Designing a nanobody against dihydrolipoamide acyltransferase

Target, dihydrolipoamide acyltransferase from Clostridia: MEKAQLLNTTFTFEQVVTEDMTASKGVPGTPDVFGTPMLVMMVENTCFKCMAQAAEEGEVSVGVTVDITHSSPTPVGMKVVCTAKVEKVDKKILTFSFEVKDEAGVIGTGTHVRAYVQKAKIEAKAAAKFNK

Starting nanobody, numbered sequentially along the chain: QVQLQESGGGLEQPGGSLRLSCATSGVDLDESFVGWYRQAPGKQRELVATFTSRSAWAYADFVEGRFTISRDNAKNTVYLQMNGLRPEDTAVYYCHAGEYRERTGLVDRYWGQGTQVTVSS

Here is the predicted structure of the unmutated complex.
Amino acid sequence: MEKAQLLNTTFTFEQVVTEDMTASKGVPGTPDVFGTPMLVMMVENTCFKCMAQAAEEGEVSVGVTVDITHSSPTPVGMKVVCTAKVEKVDKKILTFSFEVKDEAGVIGTGTHVRAYVQKAKIEAKAAAKFNK
Amino acid sequence: QVQLQESGGGLEQPGGSLRLSCATSGVDLDESFVGWYRQAPGKQRELVATFTSRSAWAYADFVEGRFTISRDNAKNTVYLQMNGLRPEDTAVYYCHAGEYRERTGLVDRYWGQGTQVTVSS
Repeated sequence: MEKAQLLNTTFTFEQVVTEDMTASKGVPGTPDVFGTPMLVMMVENTCFKCMAQAAEEGEVSVGVTVDITHSSPTPVGMKVVCTAKVEKVDKKILTFSFEVKDEAGVIGTGTHVRAYVQKAKIEAKAAAKFNK
Repeated sequence: QVQLQESGGGLEQPGGSLRLSCATSGVDLDESFVGWYRQAPGKQRELVATFTSRSAWAYADFVEGRFTISRDNAKNTVYLQMNGLRPEDTAVYYCHAGEYRERTGLVDRYWGQGTQVTVSS
């Protein structure tokens, strides 16, 4: 599958909020509701799986930008659904728009940019920082 | 060993319906990409709809809500319900499975033999 064929496709991922996904699990003292870090992870996972469809040998995708508004709290036990759309394909860089809803309505929106990289090369590039 | 067998193709009139089935073996429907691609004469093979895991799925833009992907894990079968058929939906429809290899990050891809869908003009 060529990467350009992903243009305008939509990708949907749903899950039920568990206690391990709450804000309070990450930052003690915050509310026991679906945490913003877990919302970001949900969006990244959705877009990653979309891009895996057009990955070449040794390729994975990595996040470049995340621009998200988390606008409504969701309780533990409620279903959340992320829908992402590929808005742009520029060689190995994809731009997504996304919307996340719980059972009562929209809880998050924004844009996310990811790039295809060779997994081994990005790991080597990171490790090489110890040599400077 | 992954095996994929499509059925349910045929000839329809515009506005008609077909239901495609893909019988799978050797595929974990909860952890694998399993879905449908199509190839019209003279065109590249393109995504129609796919599951990517138990709780994740994708549709191509041209589907426009007319097709629905579904599955029956007890029967190891994935379906494509095709409603509102148009002449441009004429193509060979392929079942596709993609298995993610955690060690390498690669996706191993498998294809069925295809089933012809023809919508009269």

All structures and binding effects described here are computed predictions, not measurements.

Candidate 1 is F33Y+S55T. In CDR1, F33 rests against target A52 and Q53; in CDR2, S55 meets target F13 and pairs backbones with E14. The short version: likely worse binding. No reliable pose emerges, so contacts cannot explain the result, and the starting design remains the baseline.

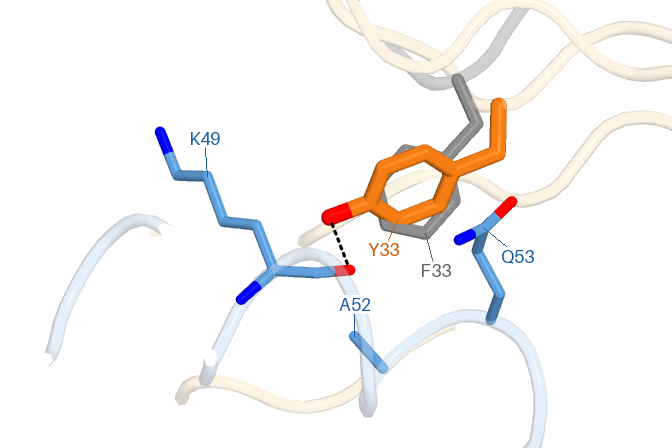
F33Y beside target K49, A52 and Q53, with the old side chain gray, the new one orange and target residues blue. Each close-up shows one of several predicted models, with close polar atoms joined by dashes; the text goes by what most predictions agree on, which may be fewer bonds.

Candidate 2 is A58S+E102P. A58 in CDR2 touches target F11, while E102 in CDR3 has no lasting contact. Introduced into the binder, the pair gives a greatly improved predicted affinity and becomes the baseline. S58 keeps target F11 and hydrogen-bonds to the T10 backbone, while P102 meets target F48. Binder T52 now reaches target Q53, and binder Y100 gains target A55 and a hydrogen bond to the E59 backbone. A small hydroxyl plausibly suits the strand, and a nonpolar ring suits phenylalanine, but neither change is isolated.

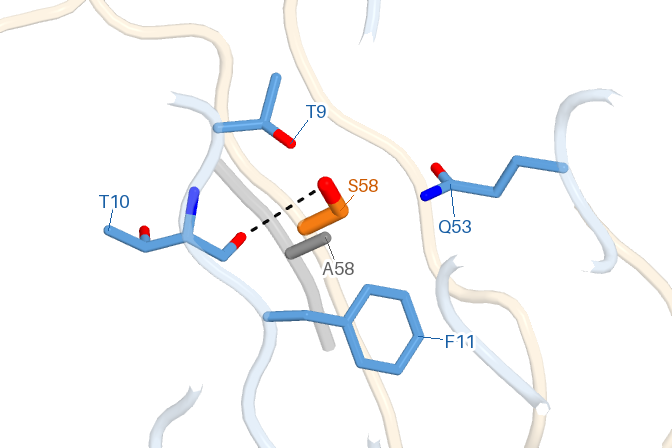
A58S with target T9, T10, F11 and Q53.

Candidate 3 is S53L+Y59L, both in CDR2. S53 grazes target K49, and Y59 pairs backbones with target T10. Within the binder, these changes sharply decrease predicted affinity, leaving no dependable pose. Leucine can form the same backbone bond, so that contact alone does not explain the loss.

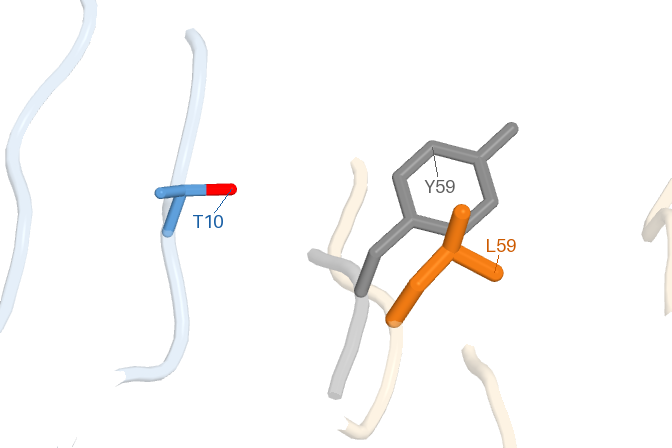
Y59L beside target T10.

Candidate 4 is S58L+P102L. S58 bonds to the target's T10 backbone and touches F11; P102 lies against target F48. Predicted binding after these changes: greatly reduced, with no settled pose. Leucine lacks serine's hydroxyl and may crowd the target strand, although P102L could also contribute.

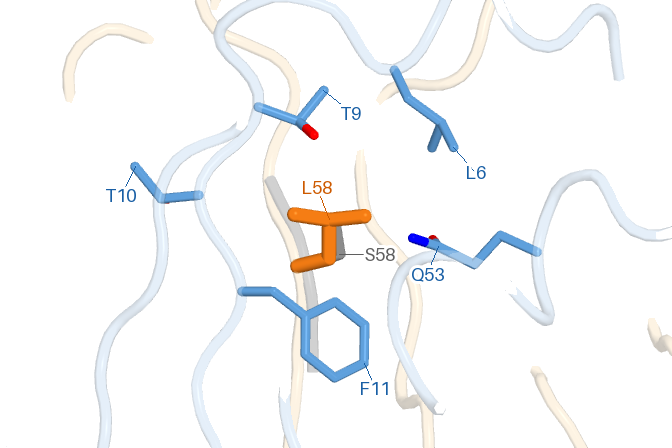
S58L laid onto the baseline pose, near target T9, T10 and F11.

Candidate 5 is F33Y+G98L. F33 contacts target A52 and Q53, while G98 in CDR3 has no steady partner. Relative to the baseline, predicted binding improves greatly, and both changes carry forward. Y33 keeps the old contacts, adds target F11 and K49, and hydrogen-bonds to the K49 backbone. L98 settles against target Q53, which binder T52 releases. The hydroxyl probably anchors the ring while leucine fills space beside the helix. Since F33Y also appears in candidate 1, its value may depend on the surrounding residues.

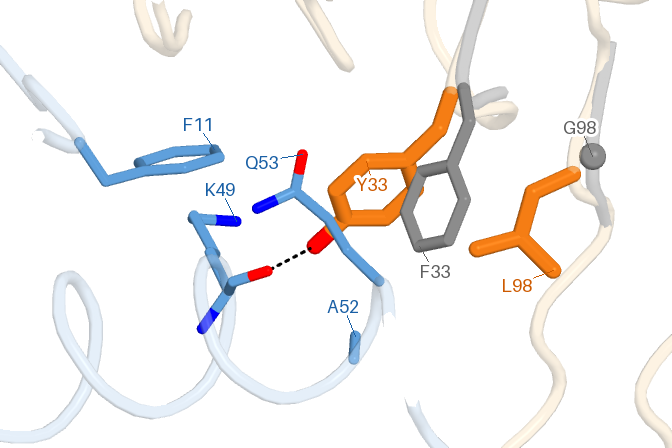
F33Y+G98L with target F11, K49, A52 and Q53.

Candidate 6 is Y33D+S55N. Y33 spans target F11, K49, A52 and Q53, and S55 touches target F13 and E14. The modelled result is impaired binding. D33 forms a salt bridge with target K49, and N55 retains target E14 but loses F13. Binder Y37 and T52 gain hydrogen bonds, while binder A56 and Y100 lose some packing. The new polar contacts apparently cannot repay the lost close fit.

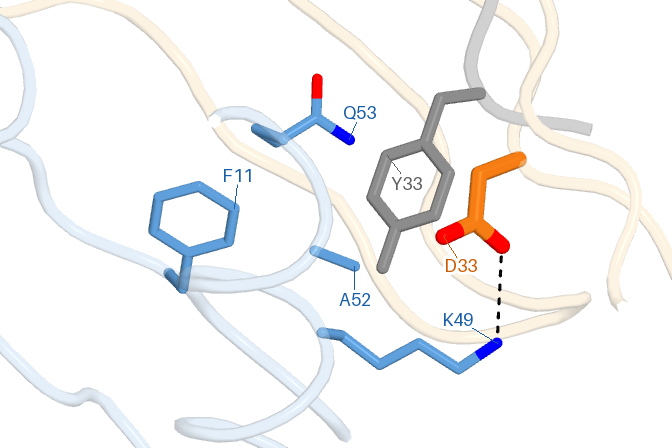
Y33D among target F11, K49, A52 and Q53.

Candidate 7 is Y100L+L106V, both in CDR3. Y100 lies against target F48, A52 and A55 and bonds to the E59 backbone; L106 brushes target E57. In short: likely much worse binding. L100 keeps only target F48, and V106 skims target E57 and G58. Binder D61 and P102 also lose target N8 and F48, respectively. Losing tyrosine's reach and hydroxyl is a plausible cause, though not separately tested.

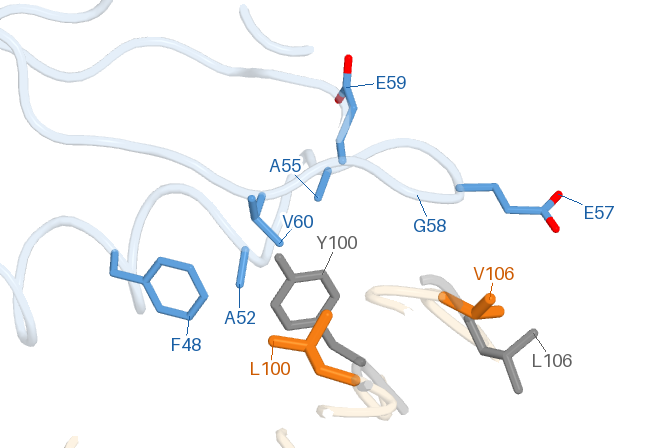
Y100L+L106V with target F48, A52, A55, E57, G58 and E59.

Candidate 8 is S55D+R109G. S55 sits against target F13 and E14, and R109 in CDR3 hydrogen-bonds to the target backbone at Q53 and A55. Together the changes give a severely compromised predicted affinity and no trustworthy pose. Aspartate may repel target E14, while glycine removes the side chain that reaches the helix end.

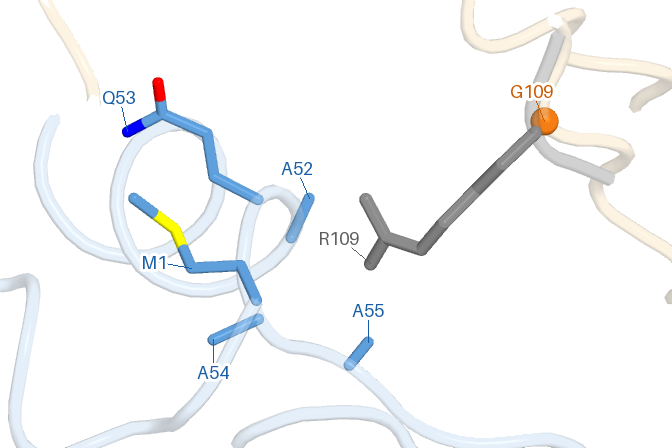
R109G laid onto the baseline pose, near target A52, Q53, A54 and A55.

Candidate 9 is Y33N+Y59H. Y33 lies between target F11 and the helix, bonding to the K49 backbone; Y59 pairs with target T10. These changes greatly decrease the binder's computed affinity, and its placement becomes uncertain. Asparagine is probably too short to replace Y33, and histidine may add a cost of its own.

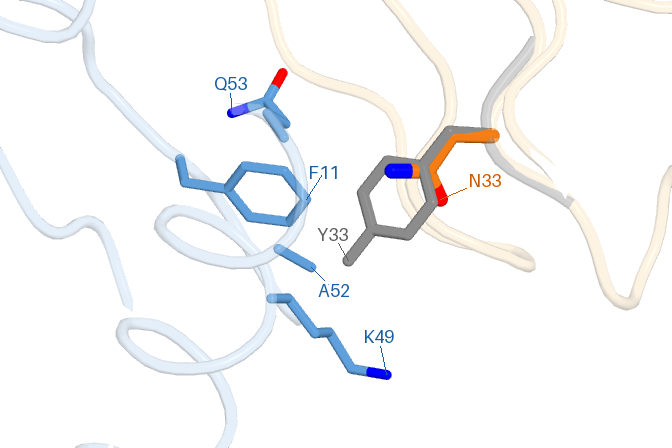
Y33N laid onto the baseline pose, with target F11, K49, A52 and Q53.

Candidate 10 is T52I+Y59N. T52 in CDR2 lightly touches target F11 and K49, and Y59 makes its backbone bond to target T10. Expected binding afterwards: greatly reduced, without a reliable pose. As in candidates 3 and 9, Y59 is replaced, which suggests that its ring matters, perhaps by supporting the shape of CDR2.

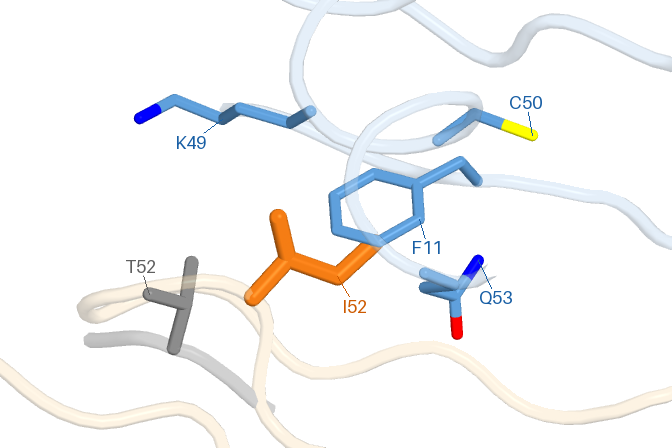
T52I laid onto the baseline pose, with target F11, K49, C50 and Q53.

Candidate 11 is S55V+P102A. S55 contacts target F13 and E14, and P102 contacts target F48. Predicted binding persists about unchanged, so the baseline stays. V55 and A102 preserve those contacts, though binder Y37 loses target M1 and binder R109 loses its bond to target A55. Position 55 bonds through its backbone, which probably explains why valine serves.

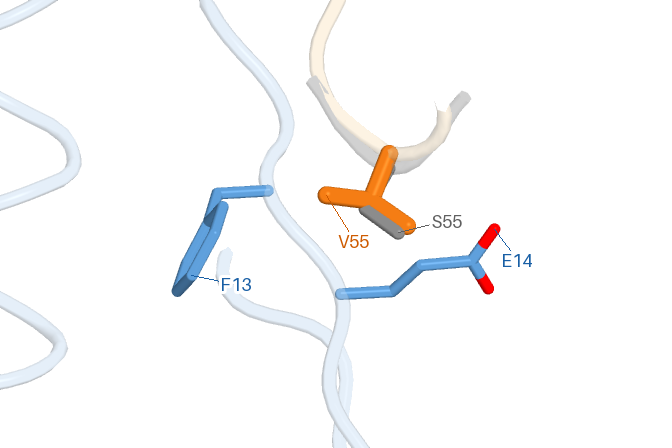
S55V beside target F13 and E14.

Candidate 12 is T52I+S55T. T52 grazes target F11 and K49, while S55 meets target F13 and pairs with E14. The modelled result is essentially unaltered binding, and neither change is kept. I52 only brushes target F11, and T55 reproduces serine's contacts. This tolerance points toward Y59N as the likelier cause of the loss in candidate 10.

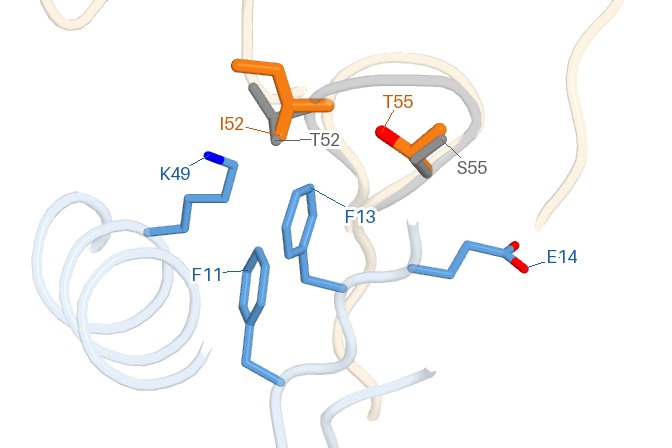
T52I+S55T with target F11, F13, E14 and K49.

Candidate 13 is W57L+V107K. W57 in CDR2 covers target T12 and E14 and pairs backbones with T12. V107 in CDR3 touches target E57 and bonds to it through the binder backbone. The short version: likely far worse binding. No dependable pose emerges. Lysine might seem suited to glutamate, but it may disturb the loop, or the loss of tryptophan's broad surface may outweigh any attraction.

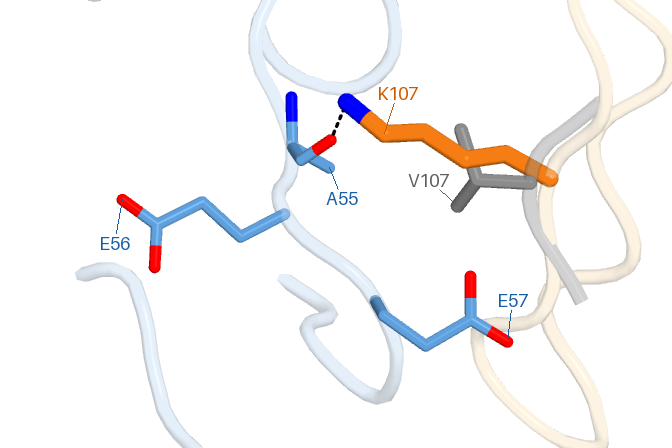
V107K near target A55, E56 and E57.

Candidate 14 is S58Y+L98F. S58 engages target T10 and F11, and L98 leans on target Q53. Introduced together, the rings leave predicted affinity severely compromised and the pose unresolved. Crowding is a reasonable inference, consistent with S58L in candidate 4, although either ring could be responsible.

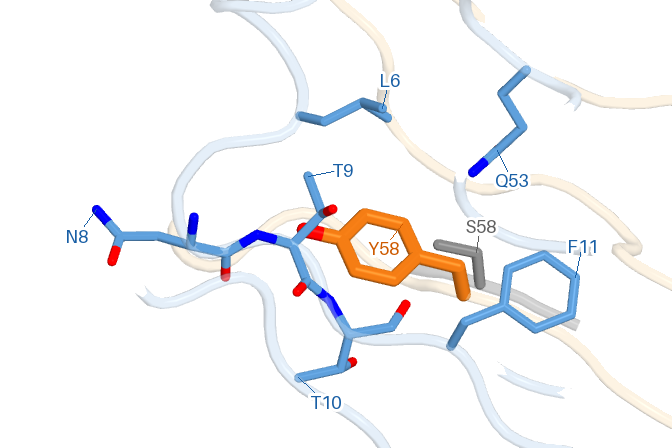
S58Y laid onto the baseline pose, near target T9, T10, F11 and Q53.

Candidate 15 is Y33D+S55H. Y33 contacts target F11, K49, A52 and Q53; S55 touches target F13 and pairs with E14. The changes greatly decrease predicted affinity, and the pose shifts. D33 again forms a salt bridge with target K49, but H55 only skims target E14. Binder Y37, Q44 and T52 gain contacts as L47 and A56 lose some. Candidate 6 differs only at position 55 and suffers less, suggesting that histidine's bulk disrupts the backbone pairing.

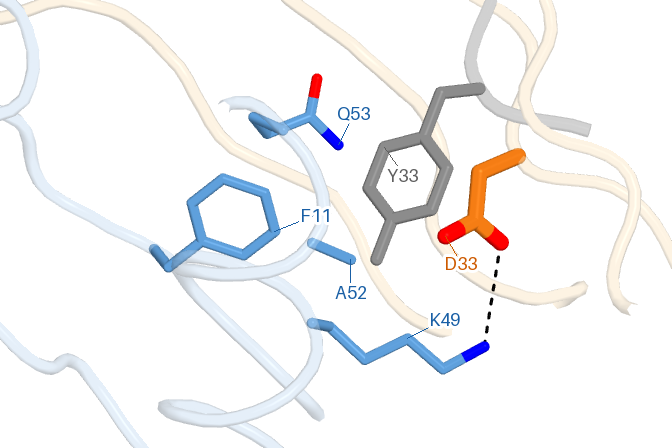
Y33D with target F11, K49, A52 and Q53.

The best design is candidate 5, which carries F33Y+A58S+G98L+E102P and is predicted to bind far better than the start, with a confidently modelled interface.

Final sequence: QVQLQESGGGLEQPGGSLRLSCATSGVDLDESYVGWYRQAPGKQRELVATFTSRSAWSYADFVEGRFTISRDNAKNTVYLQMNGLRPEDTAVYYCHALEYRPRTGLVDRYWGQGTQVTVSS

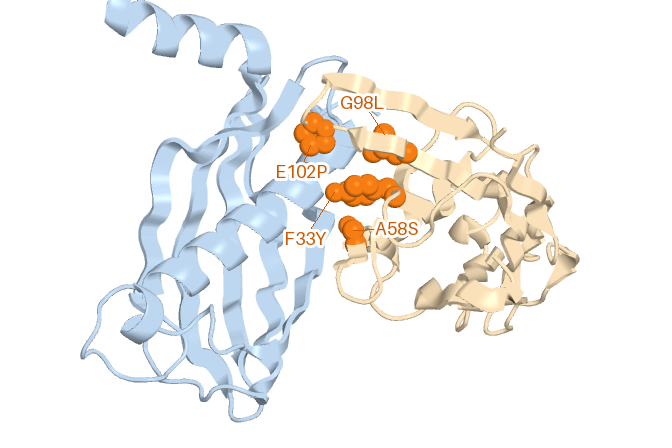
The whole final complex, with the target pale blue, the binder pale orange and side chains that differ from the start as orange spheres.

The predictions favor a binder that holds both a target strand and the neighboring helix. Along the strand, binder positions 55, 57 and 59 pair backbones with target E14, T12 and T10. They favor keeping W57 and Y59, with a small hydrogen-bonding serine at 58. Position 55 accepts serine, threonine or valine in the final background, and 52 accepts threonine or isoleucine.

Against the helix and its following loop, the predictions favor tyrosines at binder 33 and 100, which combine broad contact with hydrogen bonds to the target backbone. They also favor leucine at 98 against target Q53, a compact proline or alanine at 102 against target F48, and arginine at 109 for the helix end. They disfavor short polar residues at 33, bulk at 58, aspartate or histidine at 55, and trading the interface aromatics for smaller side chains. Because the changes come in pairs, these preferences for individual positions remain inferences.